Interviewer: What chemical problem does this site on a bacterial VOC domain-containing protein pose?

Designer: It mixes acidic side chains and histidines with aromatic and aliphatic surface. A binder has to cover the greasy parts while giving partners to the polar groups it takes out of water.

Interviewer: The target sequence is: MEKKVVNWMEVNSPNAAEAFAFYSAVFGWTKSEVDMGEMGMYTMLHEAGKEEPFAGIMEMKGPDWEGIPPHWMTYFHTDDINSSCDKIKAAGGNIHHGPFEIPGTGMIAVCSDAHGAHFSLHQPTPQ

The starting nanobody is: QVQLVESGGGLVQAEGSLRLSCLVSGDVGFYPSLGWYRQAPGKQREFVARINFLSVTTYADSVRGRFTISKDNSKKTLYLQMGSLQPEDTAVYYCRLGSFREYWGQGTQVTVSS

Co-folded model of the target and the binder:
């Protein structure tokens, strides 16, 4: 089975509808909505004509997002999120949030490299 | 259920220090930030400090330089290190988790005597 290097991408934006309108106008992407339980509705981004989504939009609403500029987050694949977190720390990086579980998706951690570039880890739910 | 439980409050003399803790339990998932708020008698609850999921911290002007917010992901615990305490810091301090929902702890009393 071929493993991806990048499992997901997500834009954190102050207005999900406006973000979608922008990327739809520029790239022709389409959307679908997914019920994420207590997180509410989540916007999935699709290449036009493709059923499989490739990215998402997270809406940055309210004061809890203060200090976070709008940005894209890349989710890199890992087979063992705890081992990857240990390696990140040993290499001078940081773990800022998690690991935590999203049911049906797997384990996530928000990280940075030694120069402060942010990225996330994704360990998919085993089959 | 998500629960926030504060501890570490108490009586301290002016210029003293305290460290508050907030244990986060339950199936939390993702949340953009954790924070501390406080409420003095007869006043509205006010923001004290916040740390987000990128570890960026924000402080109210009244506590900047004296208080330090931090978190320990492995212990699921949020901290507030309070230094150079003054009588006007006397309040009930609340831990808050902000997401699609708002969760609050029960509060812990901090009393600073002159």
């Amino acid at each position: 089975m071929e493993k991806k290097v990048v499992n997901w991408m997500e834009v954190n934006s102050p207005n999900a509808a406006e973000a979608f309108a922008f990327y739809s106008a520029v790239f022709g992407w389409t959307k679908s909505e997914v019920d994420m339980g207590e997180m509410g509705m989540y916007t999935m981004l699709h290449e036009a004509g493709k059923e499989e989504p490739f990215a998402g939009i997270m809406e940055m609403k309210g004061p809890d997002w203060e200090g976070i500029p709008p940005h894209w987050m890349t989710y890199f694949h890992t087979d063992d999120i705890n081992s990857s977190c240990d390696k990140i720390k040993a290499a001078g990086g940081n773990i800022h949030h998690g690991p935590f579980e999203i049911p049906g998706t797997g384990m996530i951690a928000v990280c940075s490299d030694a120069h402060g570039a942010h990225f996330s880890l994704h360990q998919p739910t085993p089959q | 259920q998500v629960q926030l439980v504060e501890s570490g409050g108490g009586l301290v003399q002016a210029e003293g220090s305290l460290r508050l803790s907030c244990l986060v339990s339950g199936d939390v998932g993702f949340y953009p930030s954790l924070g501390w708020y406080r409420q003095a008698p007869g006043k509205q609850r006010e923001f004290v400090a916040r740390i987000n999921f990128l570890s960026v911290t924000t402080y109210a002007d009244s506590v900047r330089g004296r208080f330090t917010i931090s978190k320990d992901n492995s212990k699921k615990t949020l901290y507030l290190q309070m230094g150079s305490l003054q009588p006007e810091d006397t309040a009930v301090y609340y831990c808050r988790l902000g997401s699609f929902r708002e969760y609050w702890g029960q509060g812990t009393q901090v009393t600073v005597s002159s």

Designer: Numbering runs sequentially along each chain, not by an antibody scheme. All structures and binding effects here are computed rather than measured, and may be mistaken.

Interviewer: Predict what S to R at binder position 33 does to target engagement.

Designer: Probably much weaker engagement. In CDR1, S33 rests against target D64 and hydrogen bonds to its side chain and backbone. Arginine could pair with an acid, but this candidate has no reliable pose, suggesting too little room.

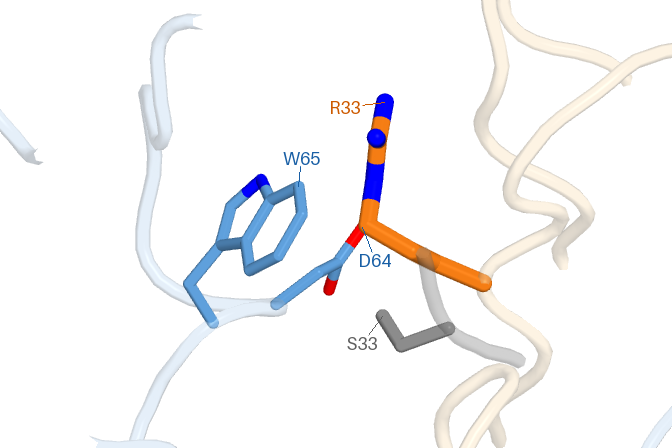
S to R at position 33 near target D64 and W65, with the old side chain gray, the new one orange and target residues blue. Only one of the repeated predictions is pictured each time, with dashes for its possible hydrogen bonds; the text goes by what most predictions agree on, which may be fewer bonds.

Interviewer: Would S to Y at position 55 be an affinity-maturing mutation?

Designer: No, predicted affinity erodes sharply. S55 in CDR2 touches target H96 and hydrogen bonds to it. Tyrosine carries its hydroxyl much farther out, plausibly too far for that bond, and the binder cannot be placed with confidence.

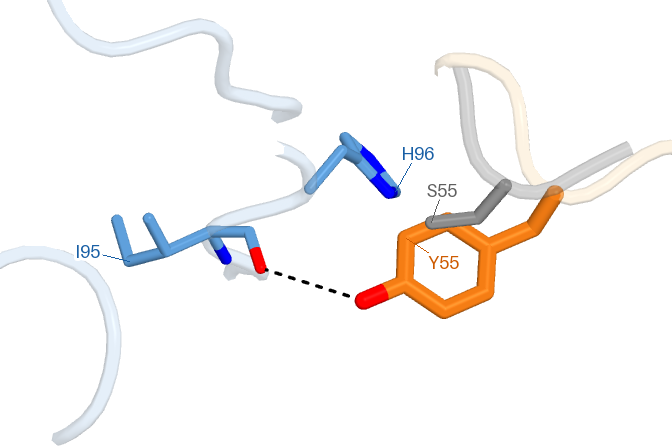
S to Y at position 55, with target I95 and H96.

Interviewer: Help me understand how L to M at position 54 affects recognition.

Designer: Predicted recognition looks essentially the same. This CDR2 leucine lies against target H118. Methionine keeps that contact and also reaches target H71, without evident benefit, so the starting design remains the incumbent.

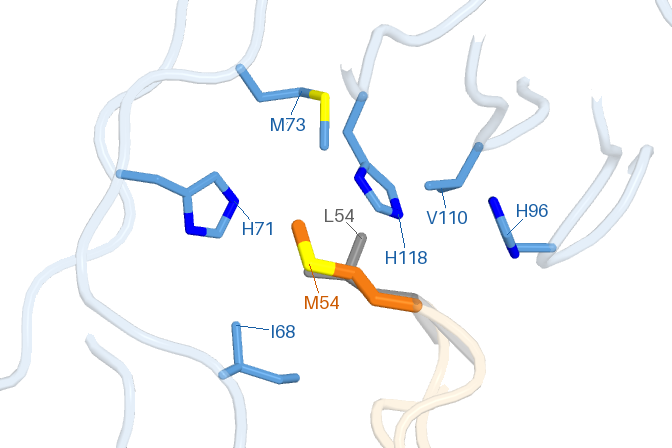
L to M at position 54, with target residues including I68, H71 and H118.

Interviewer: What follows for engagement from P to D at position 32?

Designer: Probably stronger engagement, and this candidate becomes the incumbent. The CDR1 proline sits on target D64 and W65, whereas aspartate only grazes target H97. Nearby, binder F30 trades target W65 for Y75 and I108, and its backbone bonds to target H97. Binder Y31 leaves that histidine, and S33 loses its bond to the target backbone. I infer that the gain comes from the loop rearranging once proline is gone.

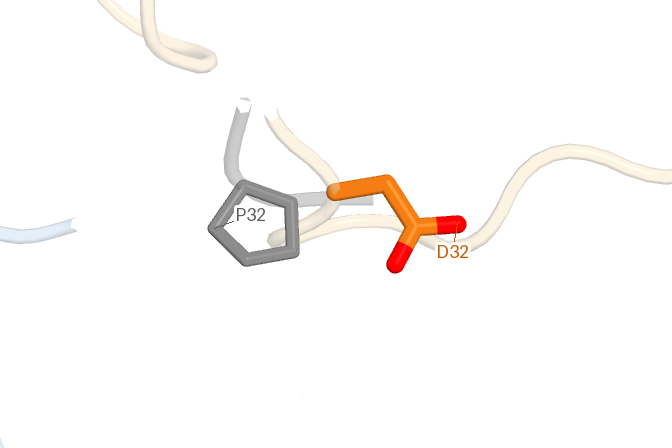
P to D at position 32, with the old binder laid onto the new pose.

Interviewer: Does F to G at binder position 100 mature affinity?

Designer: No, affinity is expected to fall. This CDR3 ring covers target E38, M39 and M58, while glycine scarcely reaches the first two. Methionines suit an aromatic partner, so lost packing is the likely cost.

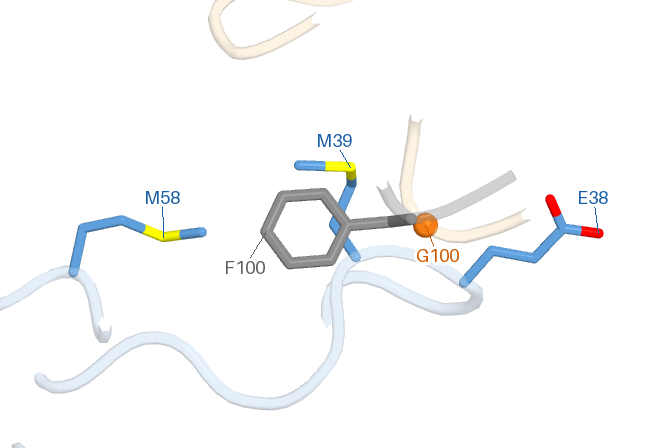
F to G at binder position 100, with target E38, M39 and M58.

Interviewer: How does recognition respond to Y to N at position 31 together with T to Y at position 58?

Designer: Predicted recognition suffers badly, with no dependable pose. In the incumbent, Y31 in CDR1 hydrogen bonds to target E10 and nestles among target M39, M58 and W65, while T58 in CDR2 touches target E66. This candidate alone cannot separate losing one ring from adding another.

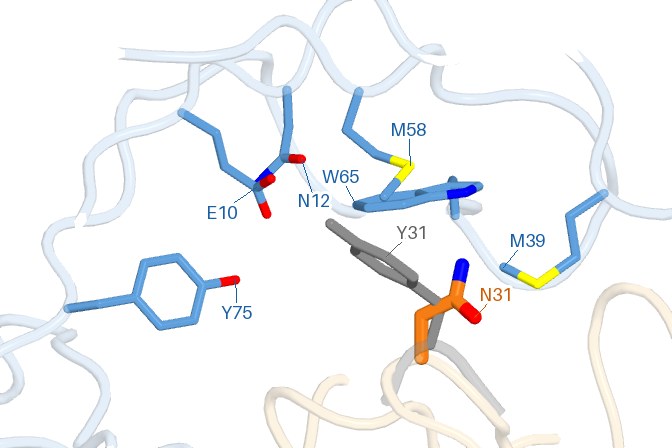
Y to N at position 31, with target residues including E10, M39, M58 and W65.

Interviewer: Predict engagement after L to G at position 54 and V to T at position 56.

Designer: Probably far weaker. In CDR2, L54 meets target I68 and H118, and V56 meets target G67. No convincing pose emerges with one side chain removed and the other made polar. Lost hydrophobic contact or a looser loop could be responsible, and either mutation may contribute.

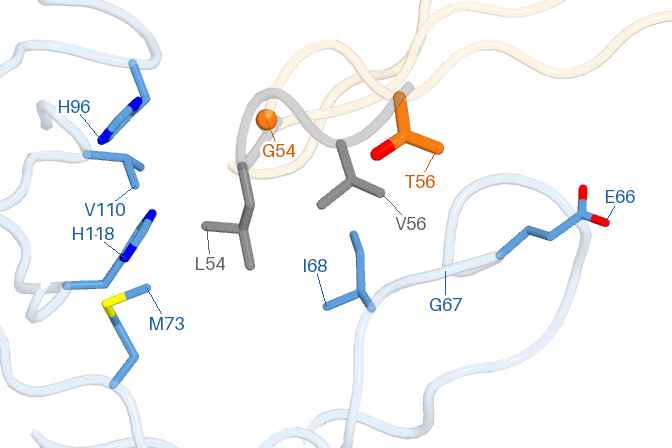
L to G at position 54 and V to T at position 56, with target residues including G67, I68 and H118.

Interviewer: Would Y to N at position 31 alone count as affinity maturation?

Designer: No, modelled affinity erodes. Asparagine retains target W65 but loses E10 and both methionines, probably for lack of reach. Binder F30 also loses target Y75, V110 and its backbone bond to H97. The drop is smaller than in the paired candidate, implying that tyrosine at position 58 adds harm there.

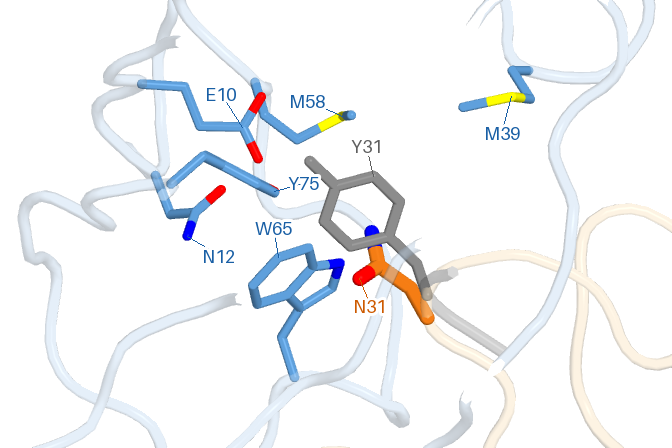
Y to N at position 31, with target residues including E10, W65 and Y75.

Interviewer: I wonder what N to H at position 52 does to recognition.

Designer: Recognition is predicted to suffer greatly. N52 in CDR2 hydrogen bonds to the target backbone at D64 and E66 and leans on target I68. Histidine yields no trustworthy pose, perhaps because its ring cannot reproduce the amide's bonding geometry.

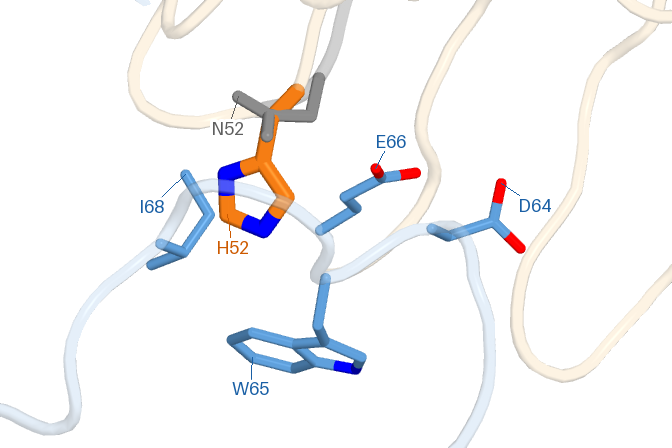
N to H at position 52, with target D64, W65, E66 and I68.

Interviewer: What happens to engagement with D to L at position 32 plus L to M at position 54?

Designer: It probably strengthens, and both mutations enter the incumbent. L32 lies against target D64 and W65, which aspartate misses, and M54 adds target H71 to I68 and H118. Target H97 now touches binder F30 and Y31 and bonds to the backbone of Y31 instead of G29 and F30, while F30 leaves target Y75. Leucine may restore proline's packing without its rigidity. Methionine alone is neutral in the starting design, but neither mutation is isolated here.

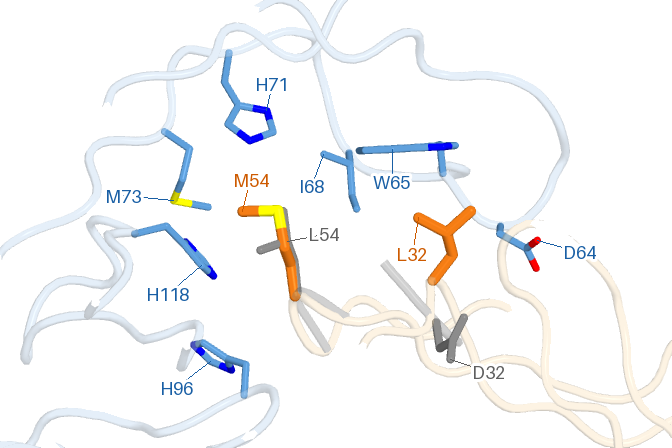
D to L at position 32 and L to M at position 54, with target residues including D64, W65, H71 and H118.

Interviewer: Is S to H at position 55 affinity-maturing?

Designer: No, computed affinity drops steeply. Histidine still touches target H96 but lacks serine's hydrogen bond. Together with the tyrosine result, this suggests that the position needs a small, closely placed hydrogen-bonding group.

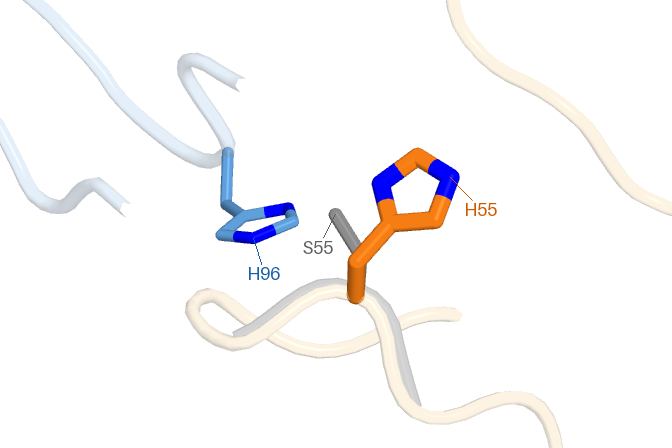
S to H at position 55, with target H96.

Interviewer: How well is the target recognised after F to I at position 30?

Designer: Less well, in the prediction. This CDR1 ring contacts target H97 and target F100. Isoleucine keeps the latter and finds target I102, but gives up the histidine. Binder Y31 also loses its backbone bond to H97, and binder F100 parts from target E38. A flat ring may seat the loop better than a branched chain.

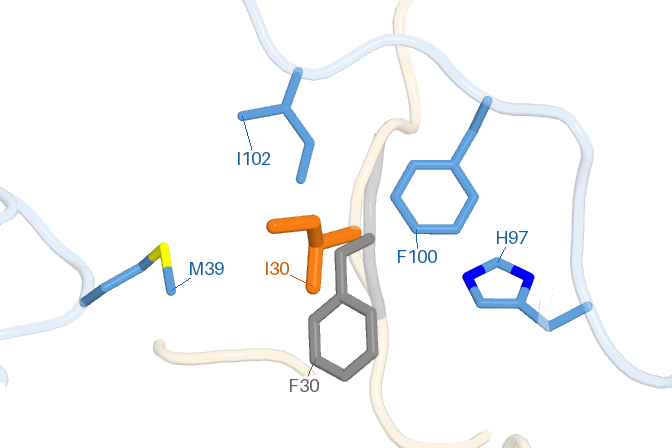
F to I at position 30, with target M39, H97, F100 and I102.

Interviewer: Predict the consequence of F to S at position 53 for engagement.

Designer: Probably much weaker engagement. F53 in CDR2 spans target W65, I68, H97 and V110, and serine keeps only H97. That histidine gains a bond to the backbone of binder G29 but loses binder F30. A small polar group presumably leaves this largely hydrophobic patch unfilled.

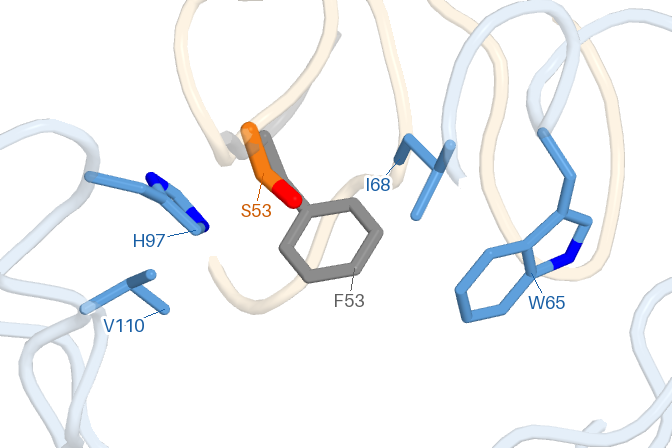
F to S at position 53, with target W65, I68, H97 and V110.

Interviewer: Would Y to N at position 31 with R to K at position 101 mature affinity?

Designer: No, predicted affinity declines. N31 keeps the backbone bond to target H97 but loses the ring's packing there. In CDR3, lysine preserves arginine's salt bridge to target E38. The earlier asparagine result casts suspicion on position 31, though lysine is not cleared.

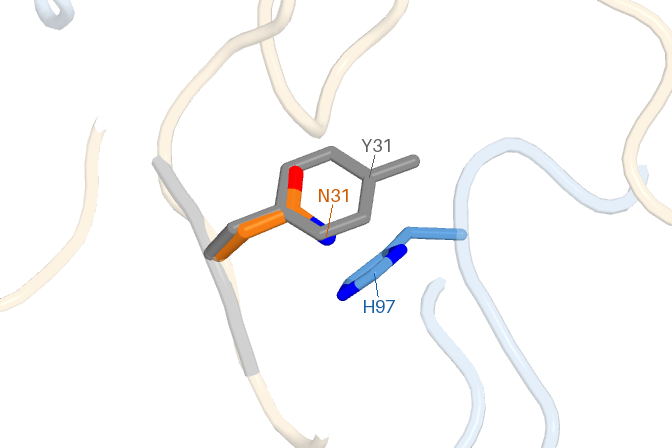
Y to N at position 31, with target H97.

Interviewer: Help me understand recognition with F to W at position 30 and G to Y at position 98.

Designer: Modelled recognition suffers. Tryptophan holds on to target F100 but loses H97. In CDR3, tyrosine presses against target D64, which glycine only brushes, and binder R50 gains contact with that acid too. These additions do not rescue the candidate, and the contacts do not settle which mutation is costly.

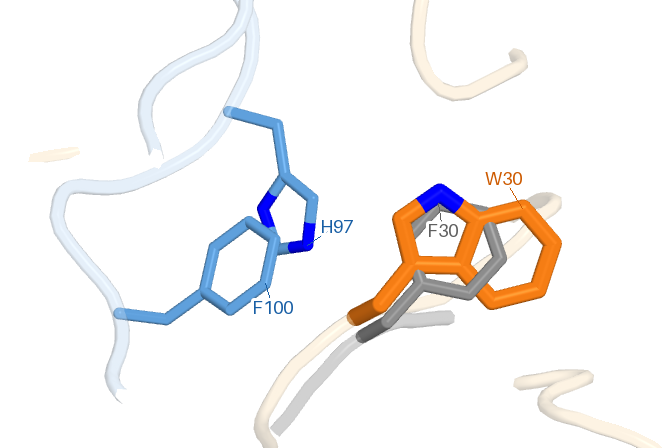
F to W at position 30, with target H97 and F100.

Interviewer: Which candidate is best overall?

Designer: The one carrying P to L at position 32, reached through aspartate, and L to M at position 54. It is predicted to bind far better than the start, with moderate confidence in the interface.

Its sequence is: QVQLVESGGGLVQAEGSLRLSCLVSGDVGFYLSLGWYRQAPGKQREFVARINFMSVTTYADSVRGRFTISKDNSKKTLYLQMGSLQPEDTAVYYCRLGSFREYWGQGTQVTVSS

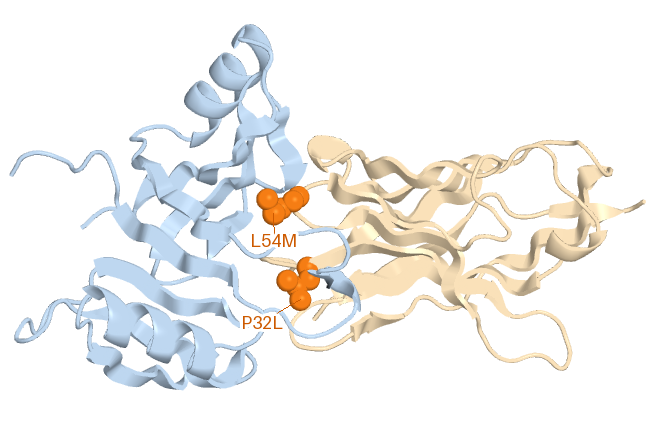
The whole final complex, with the target pale blue, the binder pale orange and the side chains that differ from the start as orange spheres.

Interviewer: What does this target want from a binder?

Designer: The predictions favor aromatic rings on its nonpolar surfaces: binder F53 on target W65, I68 and V110, binder F30 and Y31 around target H97, and binder F100 by target M39. They favor the hydrophobic pair of binder L32 and M54, beside target W65 and H118 respectively.

They also favor compact hydrogen-bonding side chains, with binder S33 at target D64, N52 at the target backbone and S55 at target H96. Binder R50, R96 and R101 form modelled salt bridges with target E66, D64 and E38, although no candidate isolates their value. The predictions argue against enlarging those compact polar residues, replacing the rings with small side chains, or stripping hydrophobic character from positions 54 and 56 together.